The target is plastocyanin, and the binder is a nanobody. The site combines β-strands with neighboring loops and presents a mix of hydrophobic and acidic side chains. None of these binders has been made or assayed, so all structures and binding effects are predictions.

Target sequence: MLRKSGLLALALAGHAAPLHAEEHYVLMMGAGYFPDVVYPVVGDTVRFVNSGDAAMMATATDGSWTTGSLPPEAVYILPVTEGLTQEYTNGLSLESDSFVSGVIDHANRAPIELENNQ

Starting nanobody: QVQLQESGGGLVQAGGSLRLSCAASGYSISNYYVGWYRQAPGKEREFVAAIKSDGRTYYADSVKGRFTISRDNAKNTVYLQMNSLKPEDTAVYYCAAKYVSDSKFSEYWGQGTQVTVSS

This is the structural model for those sequences.
Amino acid sequence: MLRKSGLLALALAGHAAPLHAEEHYVLMMGAGYFPDVVYPVVGDTVRFVNSGDAAMMATATDGSWTTGSLPPEAVYILPVTEGLTQEYTNGLSLESDSFVSGVIDHANRAPIELENNQ
Amino acid sequence: QVQLQESGGGLVQAGGSLRLSCAASGYSISNYYVGWYRQAPGKEREFVAAIKSDGRTYYADSVKGRFTISRDNAKNTVYLQMNSLKPEDTAVYYCAAKYVSDSKFSEYWGQGTQVTVSS
Repeated sequence: MLRKSGLLALALAGHAAPLHAEEHYVLMMGAGYFPDVVYPVVGDTVRFVNSGDAAMMATATDGSWTTGSLPPEAVYILPVTEGLTQEYTNGLSLESDSFVSGVIDHANRAPIELENNQ
Repeated sequence: QVQLQESGGGLVQAGGSLRLSCAASGYSISNYYVGWYRQAPGKEREFVAAIKSDGRTYYADSVKGRFTISRDNAKNTVYLQMNSLKPEDTAVYYCAAKYVSDSKFSEYWGQGTQVTVSS
């Protein structure tokens, strides 16, 4: 048997979490994702949190990963791996009035900018 | 045109408190998701807290129990009360808003306010 809590403590105690595998939150809000672009590096995670009032999903455009349908308040944690497909949608047709999309940009860094509204 | 202006940053000793304000103009925050993010030197921007139009709140694990997000719709302002501050809370803090609707909408960011926590 294990194990679990001891393993968790060991991972934290064994090294300074060395690197700060960082967690990047994306709030799923029915009408979109907030923020709609995140800039992790490989080894980070993306935490999807459904903050809306209805089930919602985030699905890679090529189908290689998905949160599945998350009910309100549910959480999905996506590891950022090399080759992770960056573009995702809520799984609806591009022609739907409810289509929304987002990007997990693990190839570029977040811009440091004074102008956010373009 | 929507604008967000952060204020309330500054230098504070560890264990101290600060309250950040995010004042919005051009739109009413009563219909927004509003969040706080921070960026420390050499790190990517990370989520801190968010408040939804119905008052539900969300916090990063690193700040739960120490930070409280709140909203005053009459003043069109969102606040971040930061208690028990630690040196690792040192960062530029940004507020951000997203208008939630059934149509396309924009994501708005403030210019940031510096918080420095000395040991």

Residues are numbered sequentially along each chain, without an antibody numbering scheme. "The parent" means the best design so far, beginning with the starting nanobody.

## Design 1: Y33→I, R56→K, V100→S

Binder Y33, in CDR1, rests against target M29, F34 and S51 and hydrogen bonds to the S51 backbone. R56, in CDR2, forms salt bridges with target D53 and E73, while V100, in CDR3, grazes target M29 and A31. With the parent as the baseline, the three mutations raise predicted affinity.

I33 keeps target M29 and F34 but gives up S51, K56 keeps the E73 bridge, and S100 remains peripheral. Binder positions 52 and 56 both lose their bridges to target D53. These losses don't explain the gain, and no single mutation can take the credit. All three carry forward.

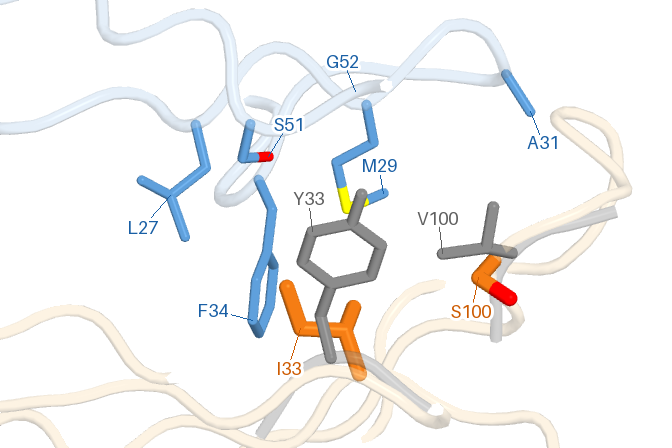
Y33→I and V100→S near target M29, A31, F34 and S51, with old side chains gray, new ones orange and target residues blue. In every panel, a dashed line is a polar contact in that particular model; the text goes by what most predictions agree on, which may be fewer bonds.

## Design 2: K52→T

Binder K52, in CDR2, hydrogen bonds to the backbone of target S51. Following K52→T, the nanobody is predicted to bind much more strongly.

T52 only brushes S51, but contacts shift elsewhere. Binder I33 picks up target L27, and framework E44 leaves target R109 to sit against E22 and hydrogen bond to H24. Removing a long side chain that no longer has a salt bridge may let the nanobody settle better across the site. This becomes the parent.

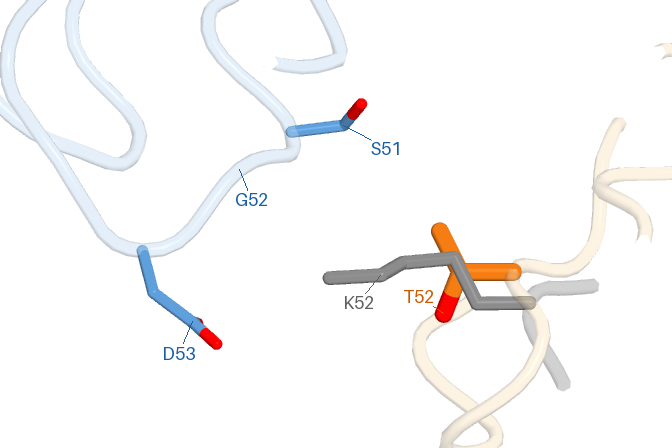
K52→T beside target S51, G52 and D53.

## Design 3: S103→Y

Binder S103, in CDR3, makes marginal contact with target A31. Compared with the parent, S103→Y produces looser modelled binding.

The tyrosine reaches toward target A31, D97, F99 and V100 without packing firmly against any of them, so it probably adds bulk for little return. S103 stays.

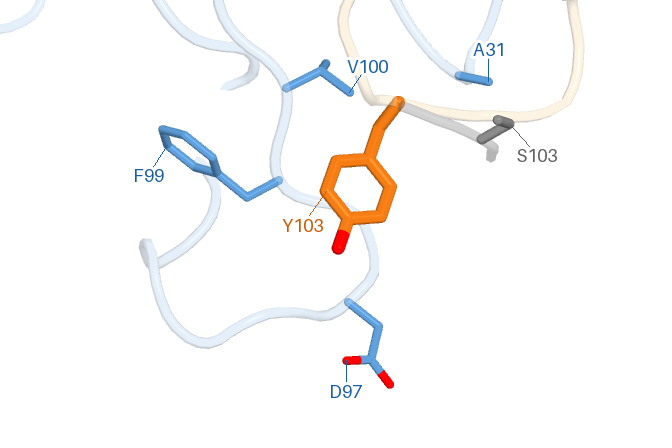
S103→Y near target A31, D97, F99 and V100, with the parent laid onto the new pose.

## Design 4: K98→Q

Binder K98, in CDR3, lies against target M29, Y33 and F34 and forms a salt bridge with target D36. The predicted effect of K98→Q on binding is strongly detrimental.

The variant cannot be placed reliably on the target, so its contacts are unknown. Glutamine is shorter and neutral, which makes loss of the salt bridge a plausible cause. The parent keeps K98.

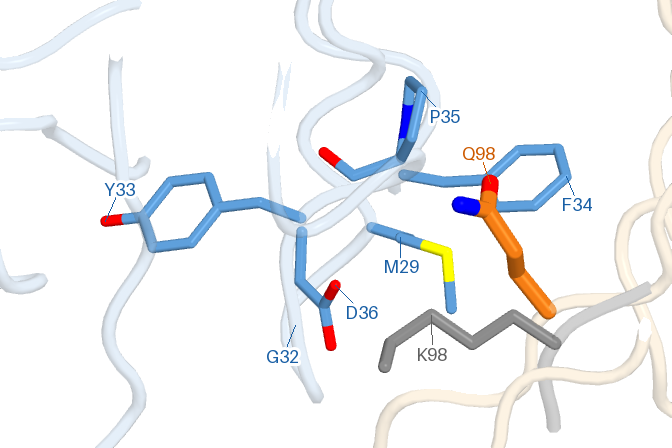
K98→Q laid onto the parent's pose, near target M29, Y33, F34 and D36.

## Design 5: K98→R

Here arginine replaces the same lysine, which spans target M29, Y33 and F34 and pairs with D36. Computed affinity following K98→R turns out about unchanged.

R98 drops the contact with target Y33 but retains M29, F34 and the salt bridge. A long side chain with a positive tip seems sufficient. With no clear gain, the parent stands.

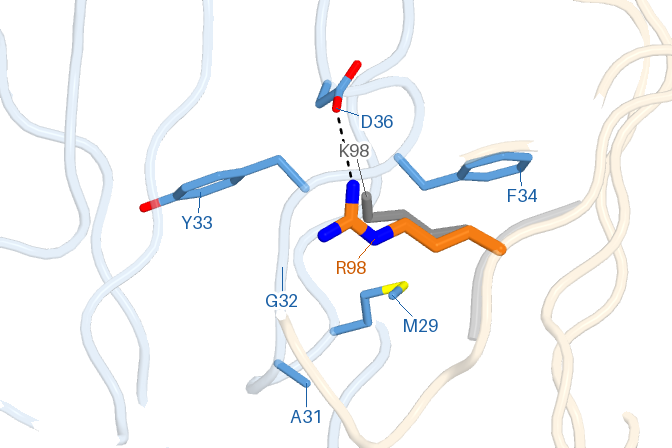
K98→R among target M29, Y33, F34 and D36.

## Design 6: K98→S

The binder's K98 supplies both packing against target M29, Y33 and F34 and a countercharge for D36. With K98→S introduced, predicted affinity falls sharply.

No dependable binding orientation emerges. Serine has neither the reach nor the charge of lysine, so both contributions are probably lost. The mutation is dropped.

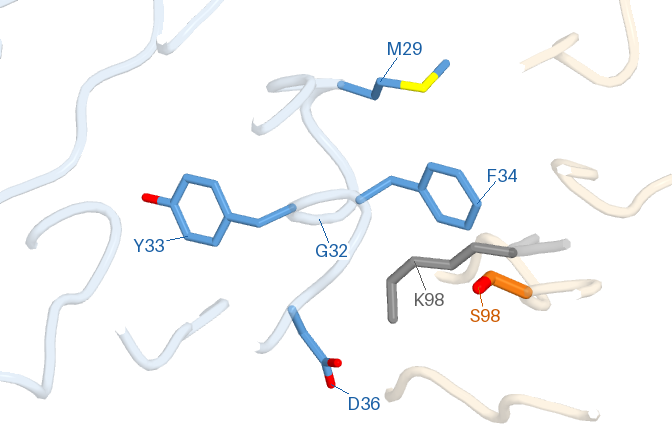
K98→S with target M29, Y33, F34 and D36.

## Design 7: A96→F

Binder A96, at the base of CDR3, sits against target F34. Relative to the parent, A96→F greatly lowers expected affinity.

The modelled complex is too uncertain to read contacts from. Since alanine already reaches F34, a phenyl ring likely has no room. A96 stays.

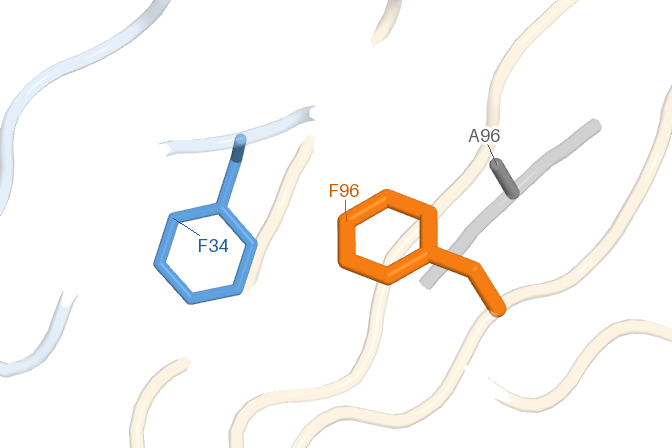
A96→F next to target F34.

## Design 8: T52→K, S101→R, E107→S

Binder T52 and S101 lightly touch target S51 and A31, respectively. E107, in CDR3, contacts target F34, P35 and D36 and hydrogen bonds to the D36 backbone, despite their like charges. After these mutations, the nanobody is predicted to bind far more weakly.

K52 regains its hydrogen bond to target S51, R101 finds no steady partner, and S107 only skims target F34. The contacts with target L27, E22 and H24 gained in design 2 disappear. Reversing K52→T probably explains part of the drop, and losing E107 may add to it, but the effects can't be separated. None is kept.

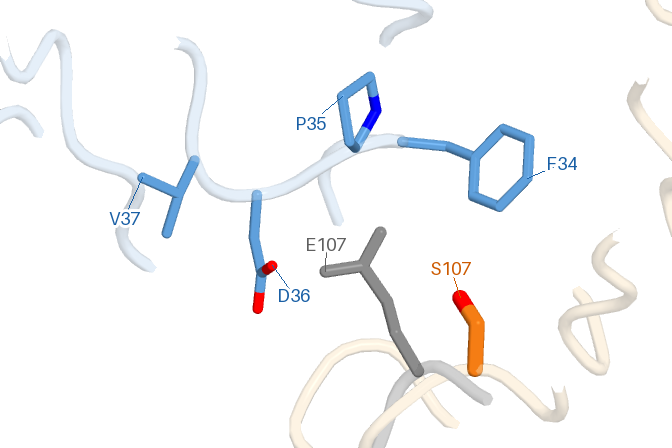
E107→S beside target F34, P35, D36 and V37.

## Design 9: I33→R, A50→S, T52→S

Binder I33 nestles against target L27, M29 and F34, while A50 and T52, in CDR2, just reach target L27 and S51, respectively. Against the parent, this combination produces much looser predicted binding.

There is no trustworthy pose to inspect. Placing a charged arginine on a hydrophobic patch is a reasonable suspect, although either serine could contribute. The parent is retained.

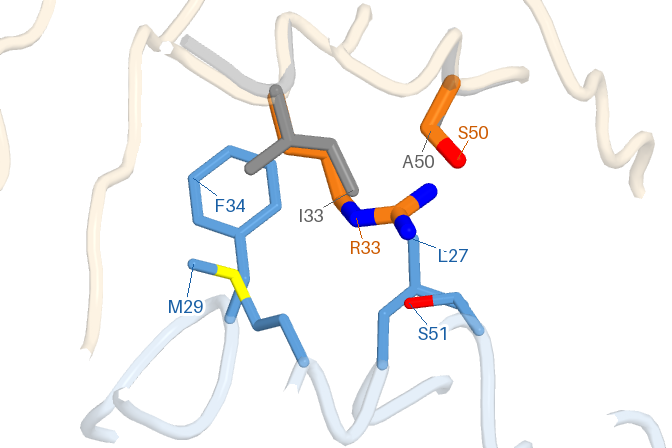
I33→R and A50→S laid onto the parent's pose, near target L27, M29, F34 and S51.

## Design 10: K98→I

Isoleucine takes the place of the binder lysine that touches target M29, Y33 and F34 and bridges to D36. The computed effect of K98→I on binding is severely unfavorable.

The variant's placement is uncertain. Hydrophobic character alone appears insufficient here, perhaps because isoleucine is short, branched and unable to pair with D36. K98 remains.

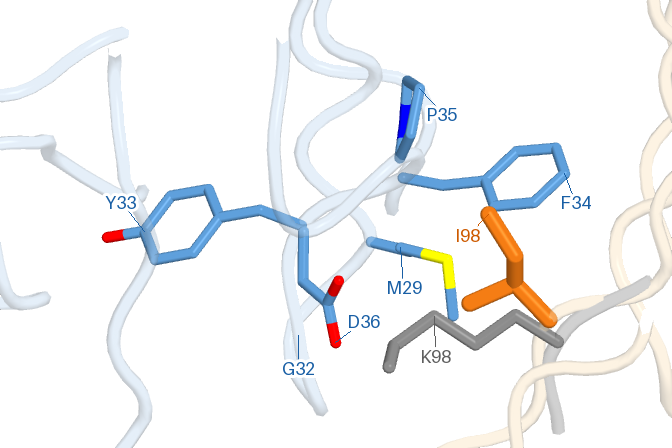
K98→I laid onto the parent's pose, near target M29, Y33, F34 and D36.

## Design 11: I33→Y

Binder I33 contacts target L27, M29 and F34, and this mutation restores the starting residue. Predicted affinity following I33→Y turns out higher.

The tyrosine keeps those contacts and extends to target S51, hydrogen bonding to its backbone and side chain. The ring likely covers the patch more fully. This also suggests that design 1 gained despite its isoleucine, though position 52 differed then. This is the new parent.

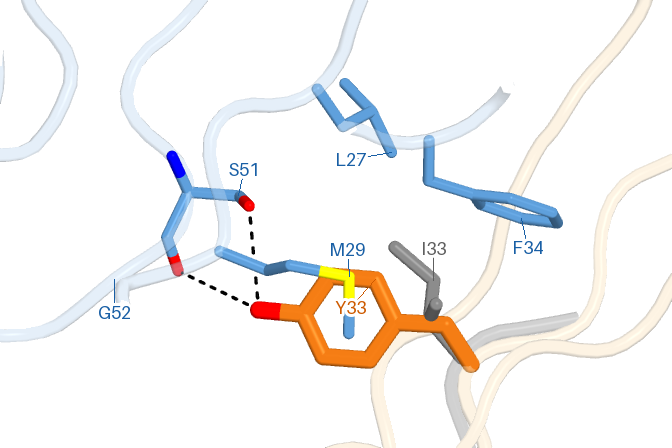
I33→Y against target L27, M29, F34 and S51.

## Design 12: Y33→L

Binder Y33 now covers target L27, M29 and F34 and hydrogen bonds to S51. With Y33→L introduced, modelled affinity falls steeply.

No reliable pose results. Leucine may fit this surface less well than a flat ring, but the contacts don't explain why isoleucine supports a defined complex and leucine doesn't. The tyrosine stays.

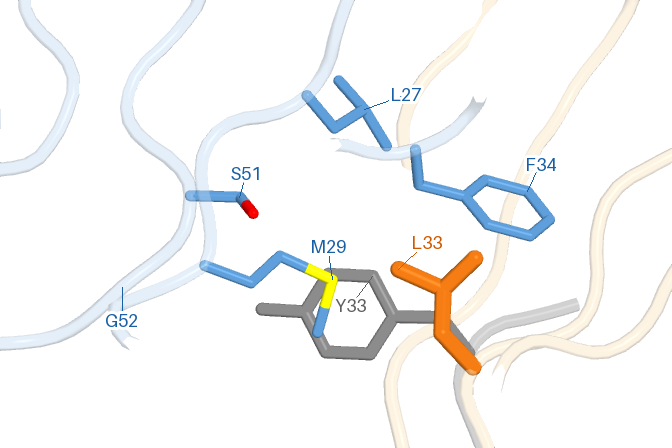
Y33→L with target L27, M29, F34 and S51.

## Design 13: V34→M, K98→W, K104→W

Binder V34, in CDR1, grazes target F34. In CDR3, K98 engages target M29, Y33, F34 and D36, while K104 has no consistent partner. Taking the parent as the baseline, these mutations lower predicted affinity by a wide margin.

The bound arrangement is unresolved. Losing the charge at position 98 would fit the other results there, but the accompanying mutations may matter too. All three are discarded.

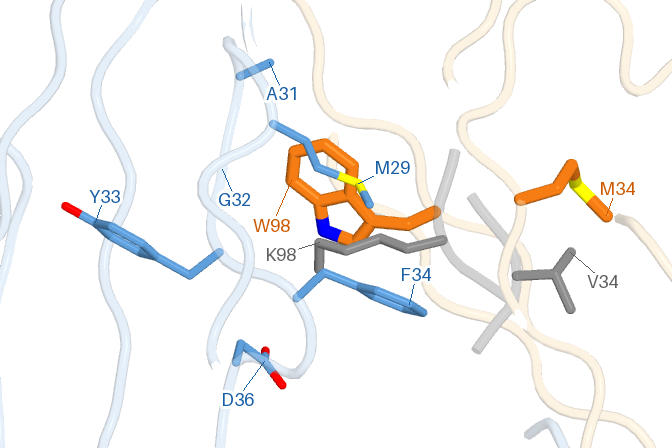
K98→W and V34→M near target M29, Y33, F34 and D36.

## Design 14: Y33→W, Y58→W, S103→N

Binder Y33 contacts target L27, M29, F34 and S51. Y58, in CDR2, lies on target L27, V49, S51 and E73 and hydrogen bonds to E73. In this parent, S103 hydrogen bonds to the backbone of target A31. Following the three mutations, the nanobody is expected to bind much more weakly.

W33 adds target M28 and G52 but loses the S51 hydrogen bonds. W58 loses target L27 and the E73 hydrogen bond, and N103 has no stable contact. Binder E44 also lets go of target E22, H24 and V41, while new contacts include a salt bridge from binder D61 to target R47. The larger rings may shift the whole nanobody, though no mutation is isolated. The parent stands.

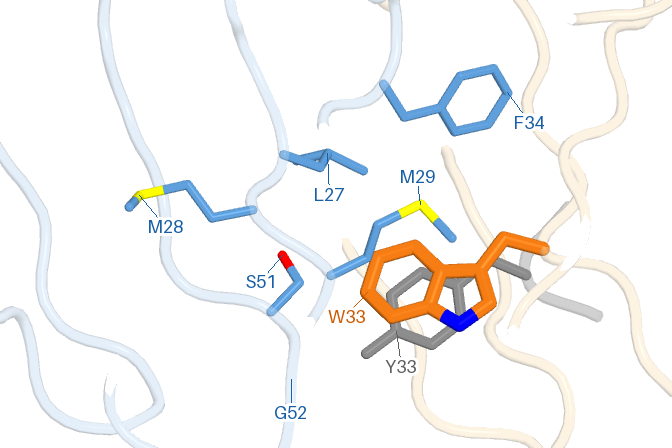
Y33→W among target L27, M28, M29, F34, S51 and G52.

## Design 15: Y33→F

This mutation removes the hydroxyl from binder Y33, which sits on target L27, M29 and F34 and hydrogen bonds to S51. Compared with the parent, Y33→F produces roughly equivalent predicted binding.

F33 retains only target M29 and F34. That suggests the ring's packing on those residues matters more than the S51 hydrogen bonds. The parent keeps tyrosine.

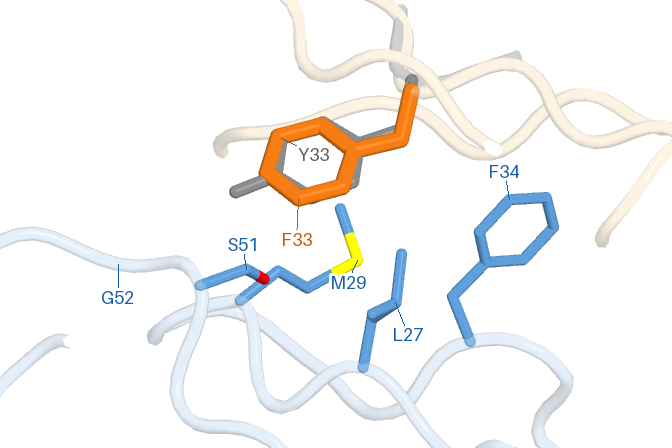
Y33→F beside target L27, M29, F34 and S51.

## Design 16: K98→R

With tyrosine now at binder position 33, K98 still touches target M29, Y33 and F34 and pairs with D36. The predicted effect of K98→R on binding is essentially neutral.

As in design 5, arginine holds target M29, F34 and the D36 bridge, which probably explains the tolerance. Lysine is retained.

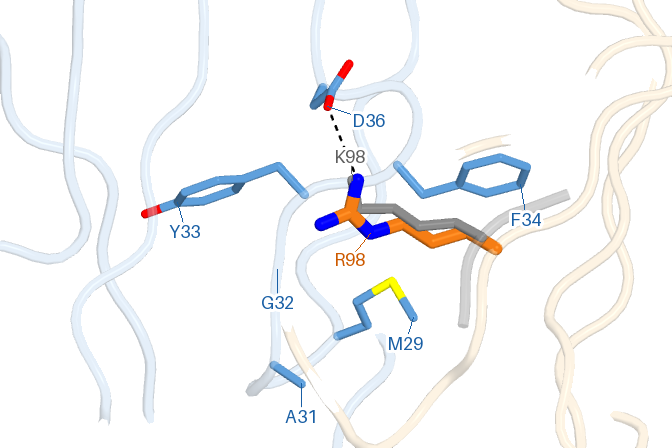
K98→R near target M29, Y33, F34 and D36.

## What the predictions favor

The best overall is design 11, which is predicted to bind far better than the start and has a confidently modelled interface. It differs from the start by K52→T, R56→K and V100→S.

Its sequence: QVQLQESGGGLVQAGGSLRLSCAASGYSISNYYVGWYRQAPGKEREFVAAITSDGKTYYADSVKGRFTISRDNAKNTVYLQMNSLKPEDTAVYYCAAKYSSDSKFSEYWGQGTQVTVSS

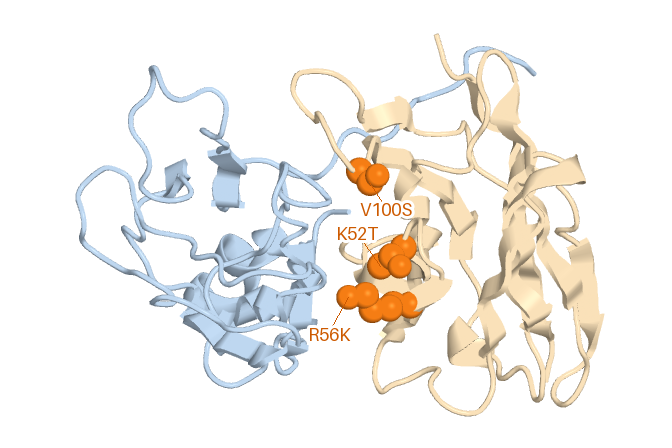
The whole complex, with the target pale blue, the binder pale orange and side chains that differ from the start as orange spheres.

The predictions favor a binder built around target M29 and F34. Binder position 33 does best with tyrosine or phenylalanine. Position 98 needs lysine or arginine, long enough to lie along that patch and pair with target D36. Alanine at 96 is much preferred to phenylalanine, as is threonine at 52 to lysine.

Around this core, binder Y58 and K56 engage target E73, and binder E107 holds the target D36 backbone. Framework residues Y37, F47 and E44 contact target P35, Y25 and H24, respectively. These look worth preserving, although none is varied alone.

The changes to avoid are neutral residues at binder position 98, aliphatic ones at 33, large rings at 96 or 103, and lysine at 52. Judge each mutation by the fit of the whole interface, since giving up a local hydrogen bond, as at position 52, can come with much tighter predicted binding.